The target is a glyoxalase from Eubacteriales, possibly one domain of a larger protein. Its site is a largely acidic surface formed by two helices and neighbouring loops.

Target sequence: MIMRYHHTELNAKDWKKLRDFYCDVFEGHVVPPERDLGGAWFEKASGMKGAHVVGCHVAFPGYEEGGPVLEIFQQETTVGEAGIFNYAGFGHLGILVDDVQATYDNLLAHGGSSDGQIVSHYYENKGQTLTLIYAKDPEGNIIEIMRWDDGRLPNAE

Starting design, a three-helix minibinder of 92 residues: HRDLYRRFEEVLRRRRRRIRRSLRRMSPEERRAIAERFARSEPARLASALRSFERALRRYRASGDEEEVISEAASAYLRALGIPELLREALR

Backbone model:
Amino acid sequence: MIMRYHHTELNAKDWKKLRDFYCDVFEGHVVPPERDLGGAWFEKASGMKGAHVVGCHVAFPGYEEGGPVLEIFQQETTVGEAGIFNYAGFGHLGILVDDVQATYDNLLAHGGSSDGQIVSHYYENKGQTLTLIYAKDPEGNIIEIMRWDDGRLPNAE
Amino acid sequence: HRDLYRRFEEVLRRRRRRIRRSLRRMSPEERRAIAERFARSEPARLASALRSFERALRRYRASGDEEEVISEAASAYLRALGIPELLREALR
């Protein structure tokens, strides 16, 4: 194997709050160790003077040990705003779930939000219905909560 | 032993405060709708919570990581019992 997807990083303002959120809502679990990275080697690697990150890796269900993780890092200088759907960048995480409404309800209880609503759409070429919502974690990072069902669901658009 | 239990209680207290704050920001109508859906999903939530608890125990036995077992146990408890309790509280 020459290449394999390892992780995506998320810039947090409060990494412990986001860690708890992803573990509580999406059944994530921390992959040790916690990170605390800085110094000359890290400044050279990042190209950022004074770069210093703290945080963790969170793995989600459905993969063997050593599978891909979400990297949740915080810097003292974390800046900017998340949650603008058409801004350039990595956009959003996608997470397949068994029950979109139940997951979204749990997300709301844990301080998440959404500007949209749950919809179902039938993909004729797949013979399947996608049920989804673009939700947000407590810091506004966008998460697509989604489920595929065979055939056309009654409420599909 | 008792230190682990006290740390678990502190984690739960902190996470419950966050959930209460989130629920208070909702309208009474939103809270009722969520509470009704949570009641209908109880068997699935209990099954999910048991899987999380079992996973946490397995990893603790393998690594001895107390922080991980506390975090996973707290998440399982909230899913199974904590959020339904907080929703009932918020509807009174």

All structures and effects on binding here are computational predictions, not measurements. Each variant is built on, and compared with, the best design so far, the incumbent. Substitutions always refer to the binder.

We begin with p.Arg37Phe in helix 2, where the arginine lies against target Gln101 and forms a salt bridge with Asp105. Modeling suggests that the binder loses much of its affinity. No reliable pose emerges, probably because a phenyl ring cannot pair with the carboxylate.

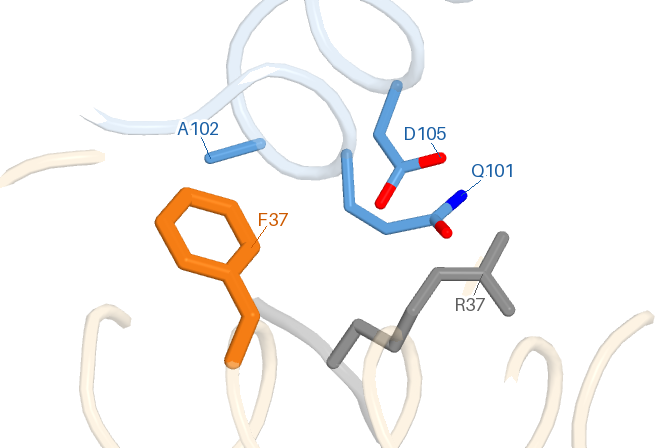
p.Arg37Phe by target Gln101, Ala102 and Asp105, with the old side chain gray, the new one orange and target residues blue. Throughout, dashed lines are the polar contacts of just the one model drawn; a bond that most other predictions lack is treated as absent in the text.

In the same helix, p.Ala49Gly removes a methyl group that has no stable contact with the target. Should the binder carry it, predicted affinity holds steady. Glycine makes no contact either, and the helix apparently tolerates it.

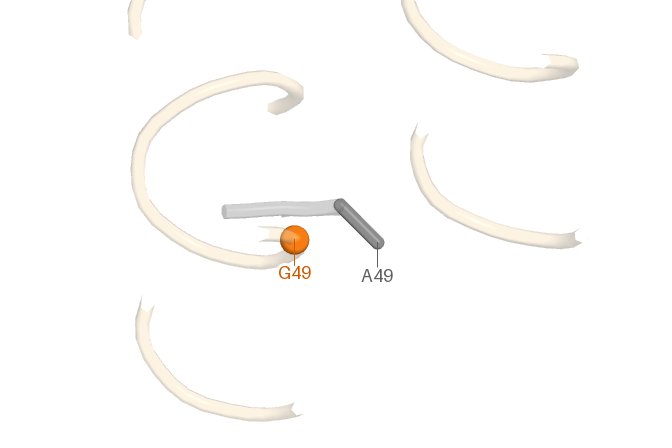
p.Ala49Gly, with no target residue close enough to draw.

The substitution p.Arg25Phe replaces a helix 1 residue without a lasting target partner. This variant is modeled as a looser binder than the incumbent. Phenylalanine finds no partner either, so the contacts leave the loss unexplained.

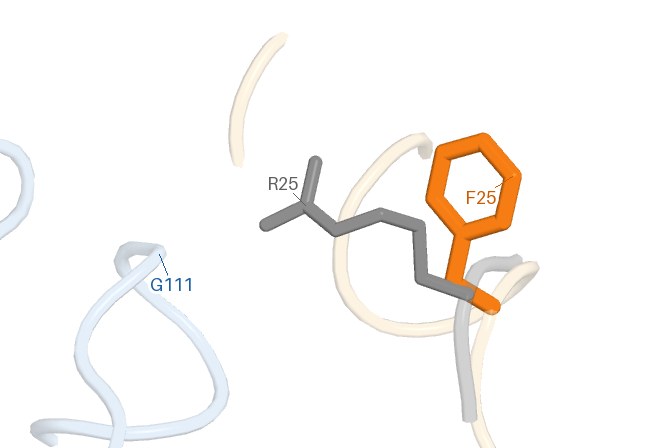
p.Arg25Phe near target Gly111.

With p.Arg37Gln, a neutral amide replaces the arginine that meets target Gln101 and Asp105. Predicted binding deteriorates sharply. The binder cannot be placed with confidence, which suggests that polarity alone does not replace arginine's charge and reach.

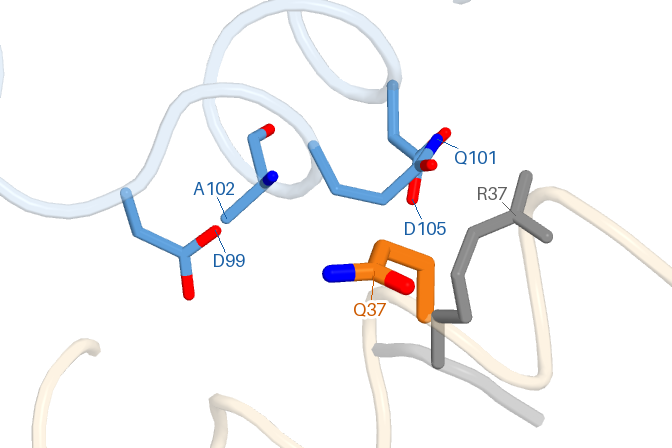
p.Arg37Gln overlaid on the incumbent's pose, by target Asp99, Gln101, Ala102 and Asp105.

Next, p.Arg37His exchanges the same salt-bridging arginine for an imidazole. The predicted outcome is a large loss of affinity. The pose is uncertain, and histidine, short and mostly uncharged, is presumably a poor partner for target Asp105.

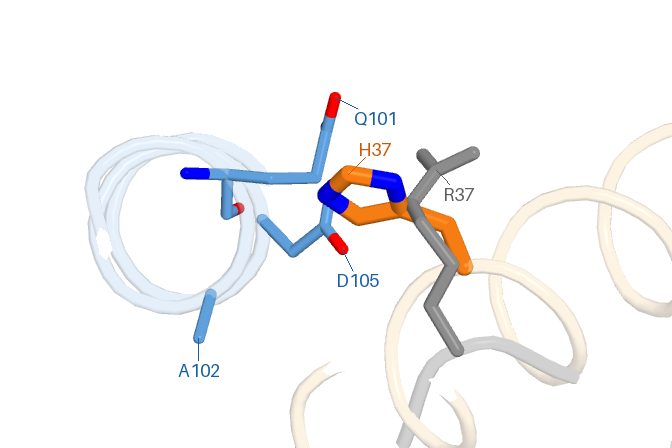
p.Arg37His overlaid on the incumbent's pose, by target Gln101, Ala102 and Asp105.

In helix 1, p.Ser22His changes a serine that rests on target Ala109 and hydrogen-bonds to the Gly111 backbone. Modeling suggests that affinity falls. Histidine lies against target His110 and Gly111 without that bond, so the added packing seems not to compensate for a small, well-placed hydroxyl.

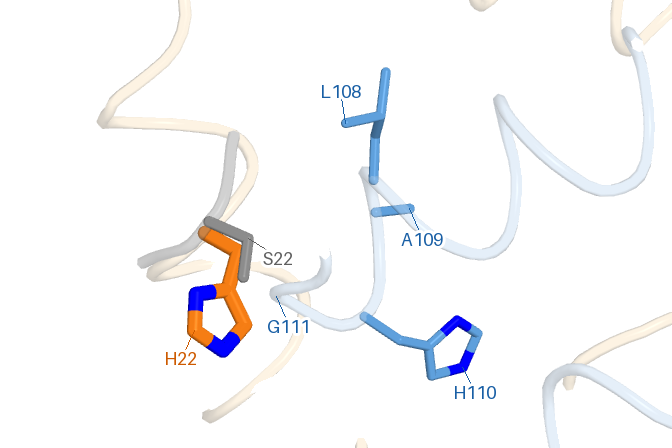
p.Ser22His by target Leu108, Ala109, His110 and Gly111.

One variant combines p.Arg15Phe, p.Arg37Glu, p.Arg51Pro and p.Arg59Gln. On the target, Arg15 pairs with Asp20 and Asp24, Arg37 pairs with Asp105, Arg51 grazes Glu27, and Arg59 leans on His29. Should the binder carry all four, its affinity is expected to plunge. No dependable pose remains. Lost salt bridges, an acid facing Asp105 and a proline within a helix are all plausible causes, and we cannot separate them.

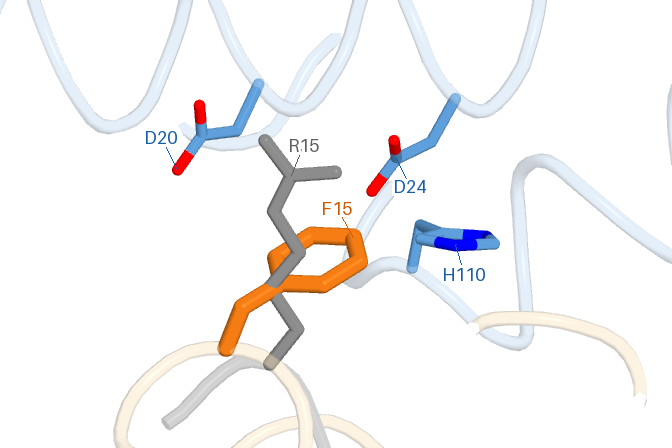
p.Arg15Phe overlaid on the incumbent's pose, by target Asp20, Asp24 and His110.

In helix 3, p.Ile83Arg replaces an isoleucine packed against target His110. The result is modeled as a far looser binder than the incumbent. Its placement is unresolved; a long, charged side chain probably fits badly where a compact, nonpolar one sat.

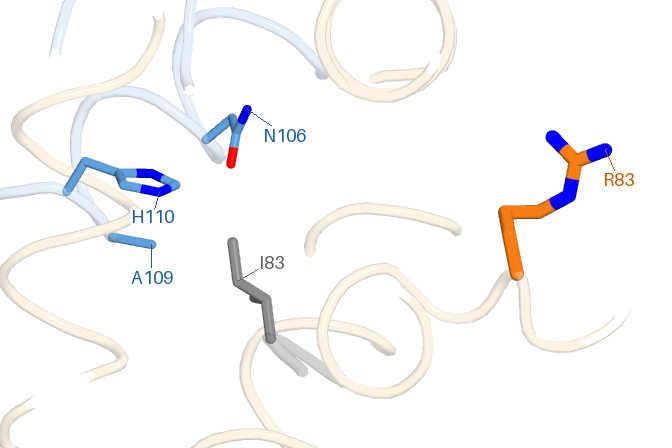
p.Ile83Arg overlaid on the incumbent's pose, by target Asn106, Ala109 and His110.

The substitution p.Arg37Tyr puts a phenol in place of the arginine at target Gln101 and Asp105. Predicted binding deteriorates, though less than with the earlier replacements here. The pose is again unreliable. A hydroxyl might offer Asp105 a hydrogen bond, but it supplies no positive charge.

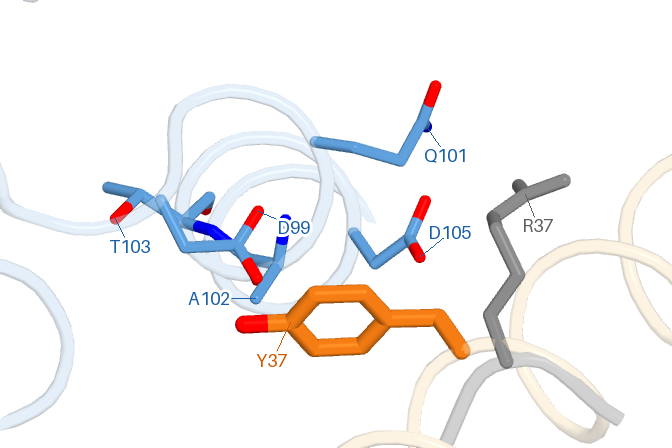
p.Arg37Tyr overlaid on the incumbent's pose, by target Asp99, Gln101, Ala102, Thr103 and Asp105.

In the loop before helix 3, p.Asp65Leu alters an aspartate that only brushes target Pro32. The prediction is a large loss of affinity. No convincing pose is found, which so marginal a contact cannot explain. Aspartate may instead help shape the loop or cap the following helix.

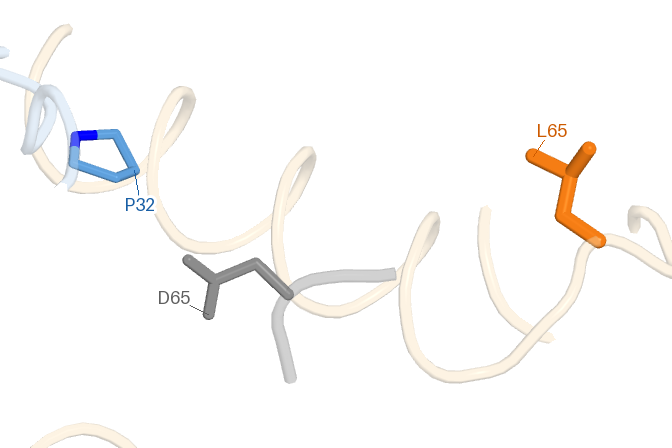
p.Asp65Leu overlaid on the incumbent's pose, near target Pro32.

With p.Arg15Tyr we change the helix 1 arginine that forms salt bridges with target Asp20 and Asp24. Modeling suggests a steep drop in affinity. The binder has no well-defined placement, as in the variant containing Phe15, and these clustered carboxylates likely need a cation.

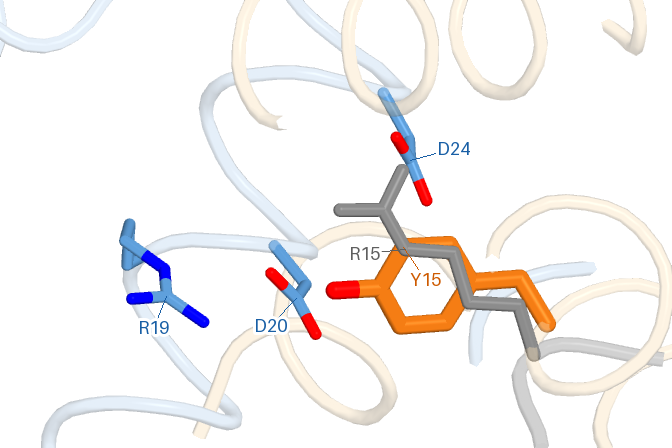
p.Arg15Tyr overlaid on the incumbent's pose, by target Arg19, Asp20 and Asp24.

In helix 2, p.Ile34Leu swaps a residue packed against target Asp105 for its isomer. Should the binder carry it, predicted affinity rises greatly, and this variant becomes the incumbent. Leucine keeps the Asp105 contact, and binder Arg79 gains a hydrogen bond to the target's Asp24 backbone. Meanwhile binder Arg15, Leu23 and Glu72 lose packing on Asp20, Ala109 and His29, respectively. The contacts hardly explain so large a gain; leucine's shape and stronger helix preference may seat the binder better.

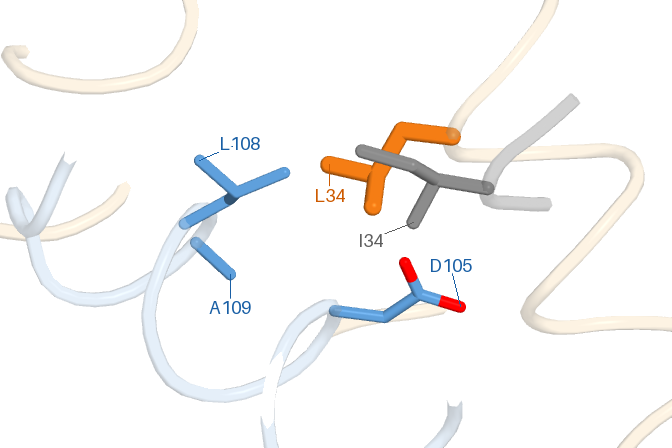
p.Ile34Leu by target Asp105, Leu108 and Ala109.

Further along helix 2, p.Ser52Leu enlarges a residue that scarcely reaches target Glu27. This variant is modeled as a tighter binder and takes over as incumbent. Leucine packs against Glu27, probably filling space that serine left open. Binder Arg55 gains a hydrogen bond to the Glu27 backbone and Arg15 regains its packing on Asp20, although binder Arg14 now sits near the like-charged target Arg19.

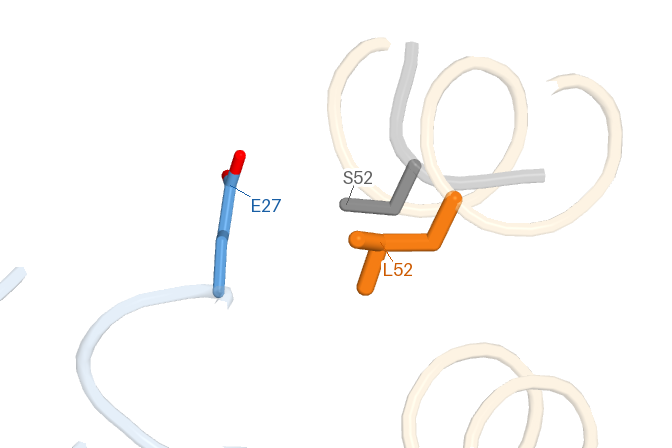
p.Ser52Leu by target Glu27.

In helix 3, p.Glu72Gln neutralizes a glutamate now only lightly touching target His29. Predicted binding remains comparable, and the incumbent stays. Glutamine skims target Gly28 and His29. Binder Arg55 and Arg79 gain salt bridges with Glu27, and Glu68 packs on His29, but Arg55 loses its backbone hydrogen bonds and Phe38 its contact with Asn106. These shifts seem to cancel.

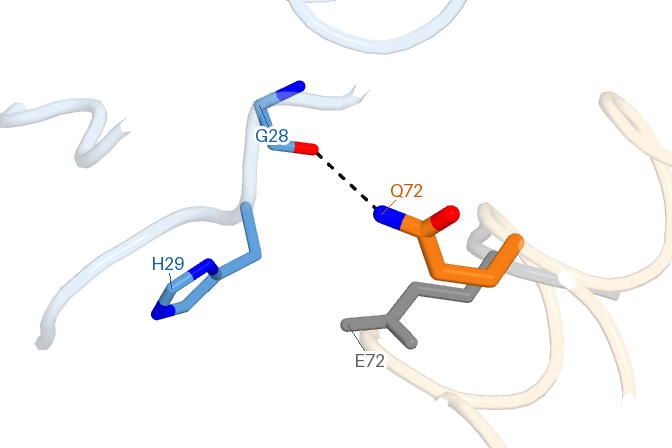
p.Glu72Gln by target Gly28 and His29.

Another variant combines p.Ala44Arg, p.Glu68Val, p.Ser71Leu and p.Ile83Val. Ala44 and Ser71 have no regular target partners, Glu68 grazes His29 and Val30, and Ile83 rests on Ala109 and His110. The predicted outcome is a gain of affinity, and all four are carried forward.

Arg44 forms salt bridges with target Asp98 and Asp99, Leu71 packs on Arg19, Val68 brushes Val30 and Pro32, and Val83 keeps the His110 contact. Binder Arg79 also pairs with Glu27, while Arg59 loses a hydrogen bond to His29. The added charge pairing and packing could both help, but no substitution can be credited individually.

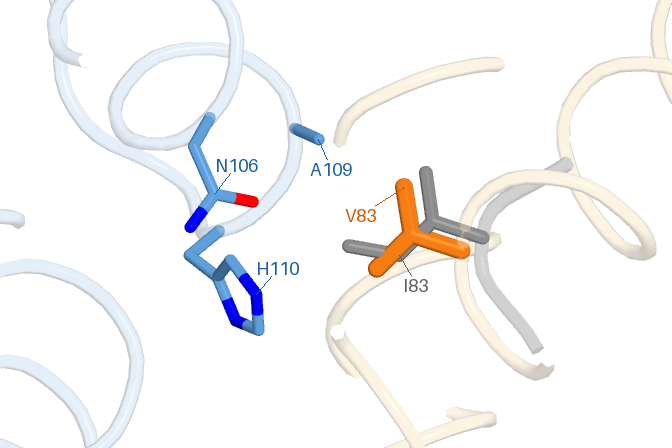
p.Ile83Val by target Asn106, Ala109 and His110.

The substitution p.Glu72Lys reverses the charge of a residue that packs on target His29 in this incumbent. Modeling suggests that the binder loses affinity. Lysine keeps that contact and hydrogen-bonds to the target backbone at Glu27 and Gly28, while binder Arg59 and Val68 gain contacts with His29 and Val30. However, Arg55 trades its Glu27 backbone bond for a salt bridge, and Arg44 loses its pairing with Asp98 and packing on Asp99. Since glutamine was tolerated earlier, the added cation may be unsettling an already arginine-rich face.

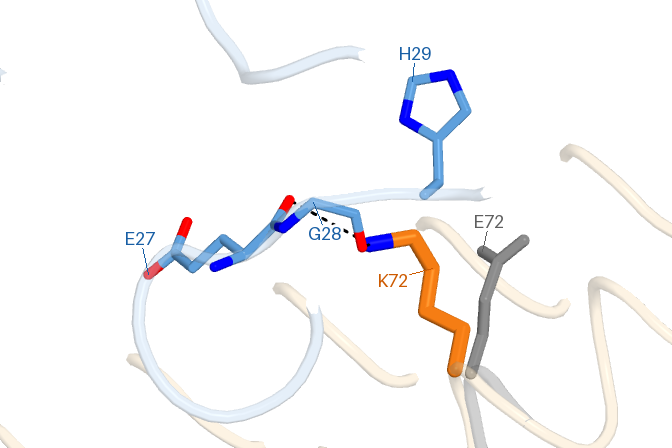
p.Glu72Lys by target Glu27, Gly28 and His29.

Also in helix 3, p.Leu78Phe changes a leucine in glancing contact with target Asp24 and His110. Should the binder carry it, predicted affinity stays level, so leucine is kept. The ring only skims His110, apparently adding no useful packing.

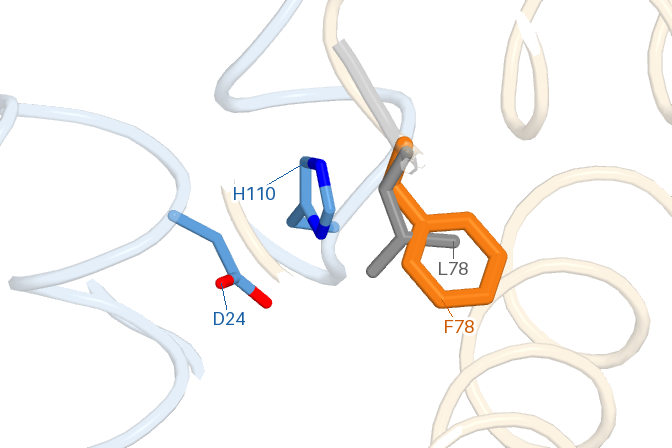
p.Leu78Phe by target Asp24 and His110.

The substitutions p.Arg18Glu, p.Ser22Trp, p.Arg37Asn and p.Arg79His come together. On the target, Arg18 lies against Lys17 and pairs with Asp20, Ser22 bonds to the Gly111 backbone, and Arg37 meets Gln101 and Asp105. Arg79 pairs with Glu27 and bonds to the backbone of Asp24 and Val25. This variant is modeled as a far looser binder than the incumbent. It has no trustworthy pose. Other replacements at 22 and 37 were unfavorable alone, but the charge reversal at 18 and the loss of Arg79 may contribute too.

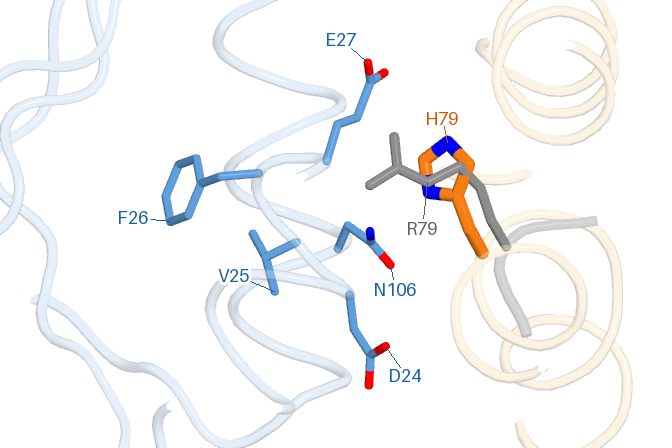
p.Arg79His overlaid on the incumbent's pose, by target Asp24, Val25, Phe26, Glu27 and Asn106.

The best design overall carries p.Ile34Leu, p.Ala44Arg, p.Ser52Leu, p.Glu68Val, p.Ser71Leu and p.Ile83Val. It is predicted to bind far better than the starting design, with a confidently modeled interface.

Final sequence: HRDLYRRFEEVLRRRRRRIRRSLRRMSPEERRALAERFARSEPRRLASALRLFERALRRYRASGDEEVVILEAASAYLRALGVPELLREALR

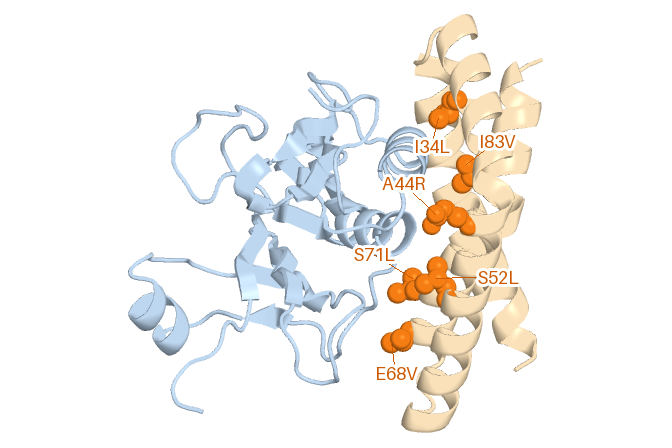
The final complex, with the target pale blue, the binder pale orange and side chains that differ from the start as orange spheres.

For this target, the predictions favor arginines facing its carboxylates. The clearest cases are binder Arg37 at Asp105 and Arg15 at Asp20 and Asp24. Binder Arg18 at Asp20, Arg44 at Asp98 and Asp99, and Arg51 and Arg79 at Glu27 extend the pattern, though none is tested alone. Binder Arg55 and Arg59 hold the backbone of the loop around target His29.

Between the charges, the models prefer modest aliphatic side chains: binder Leu34 against Asp105, Leu52 against Glu27, and isoleucine or valine at 83 against His110. Leu71 against target Arg19 is supported only in combination. Position 22 appears to suit a small hydrogen-bonding residue that can reach the target's Gly111 backbone.

The predictions argue against replacing binder Arg15 or Arg37, adding bulk at 22, or putting positive charge at 72 or 83, even on so acidic a site. They also favor keeping binder Arg25 and Asp65, which seem to matter despite little or no contact with the target.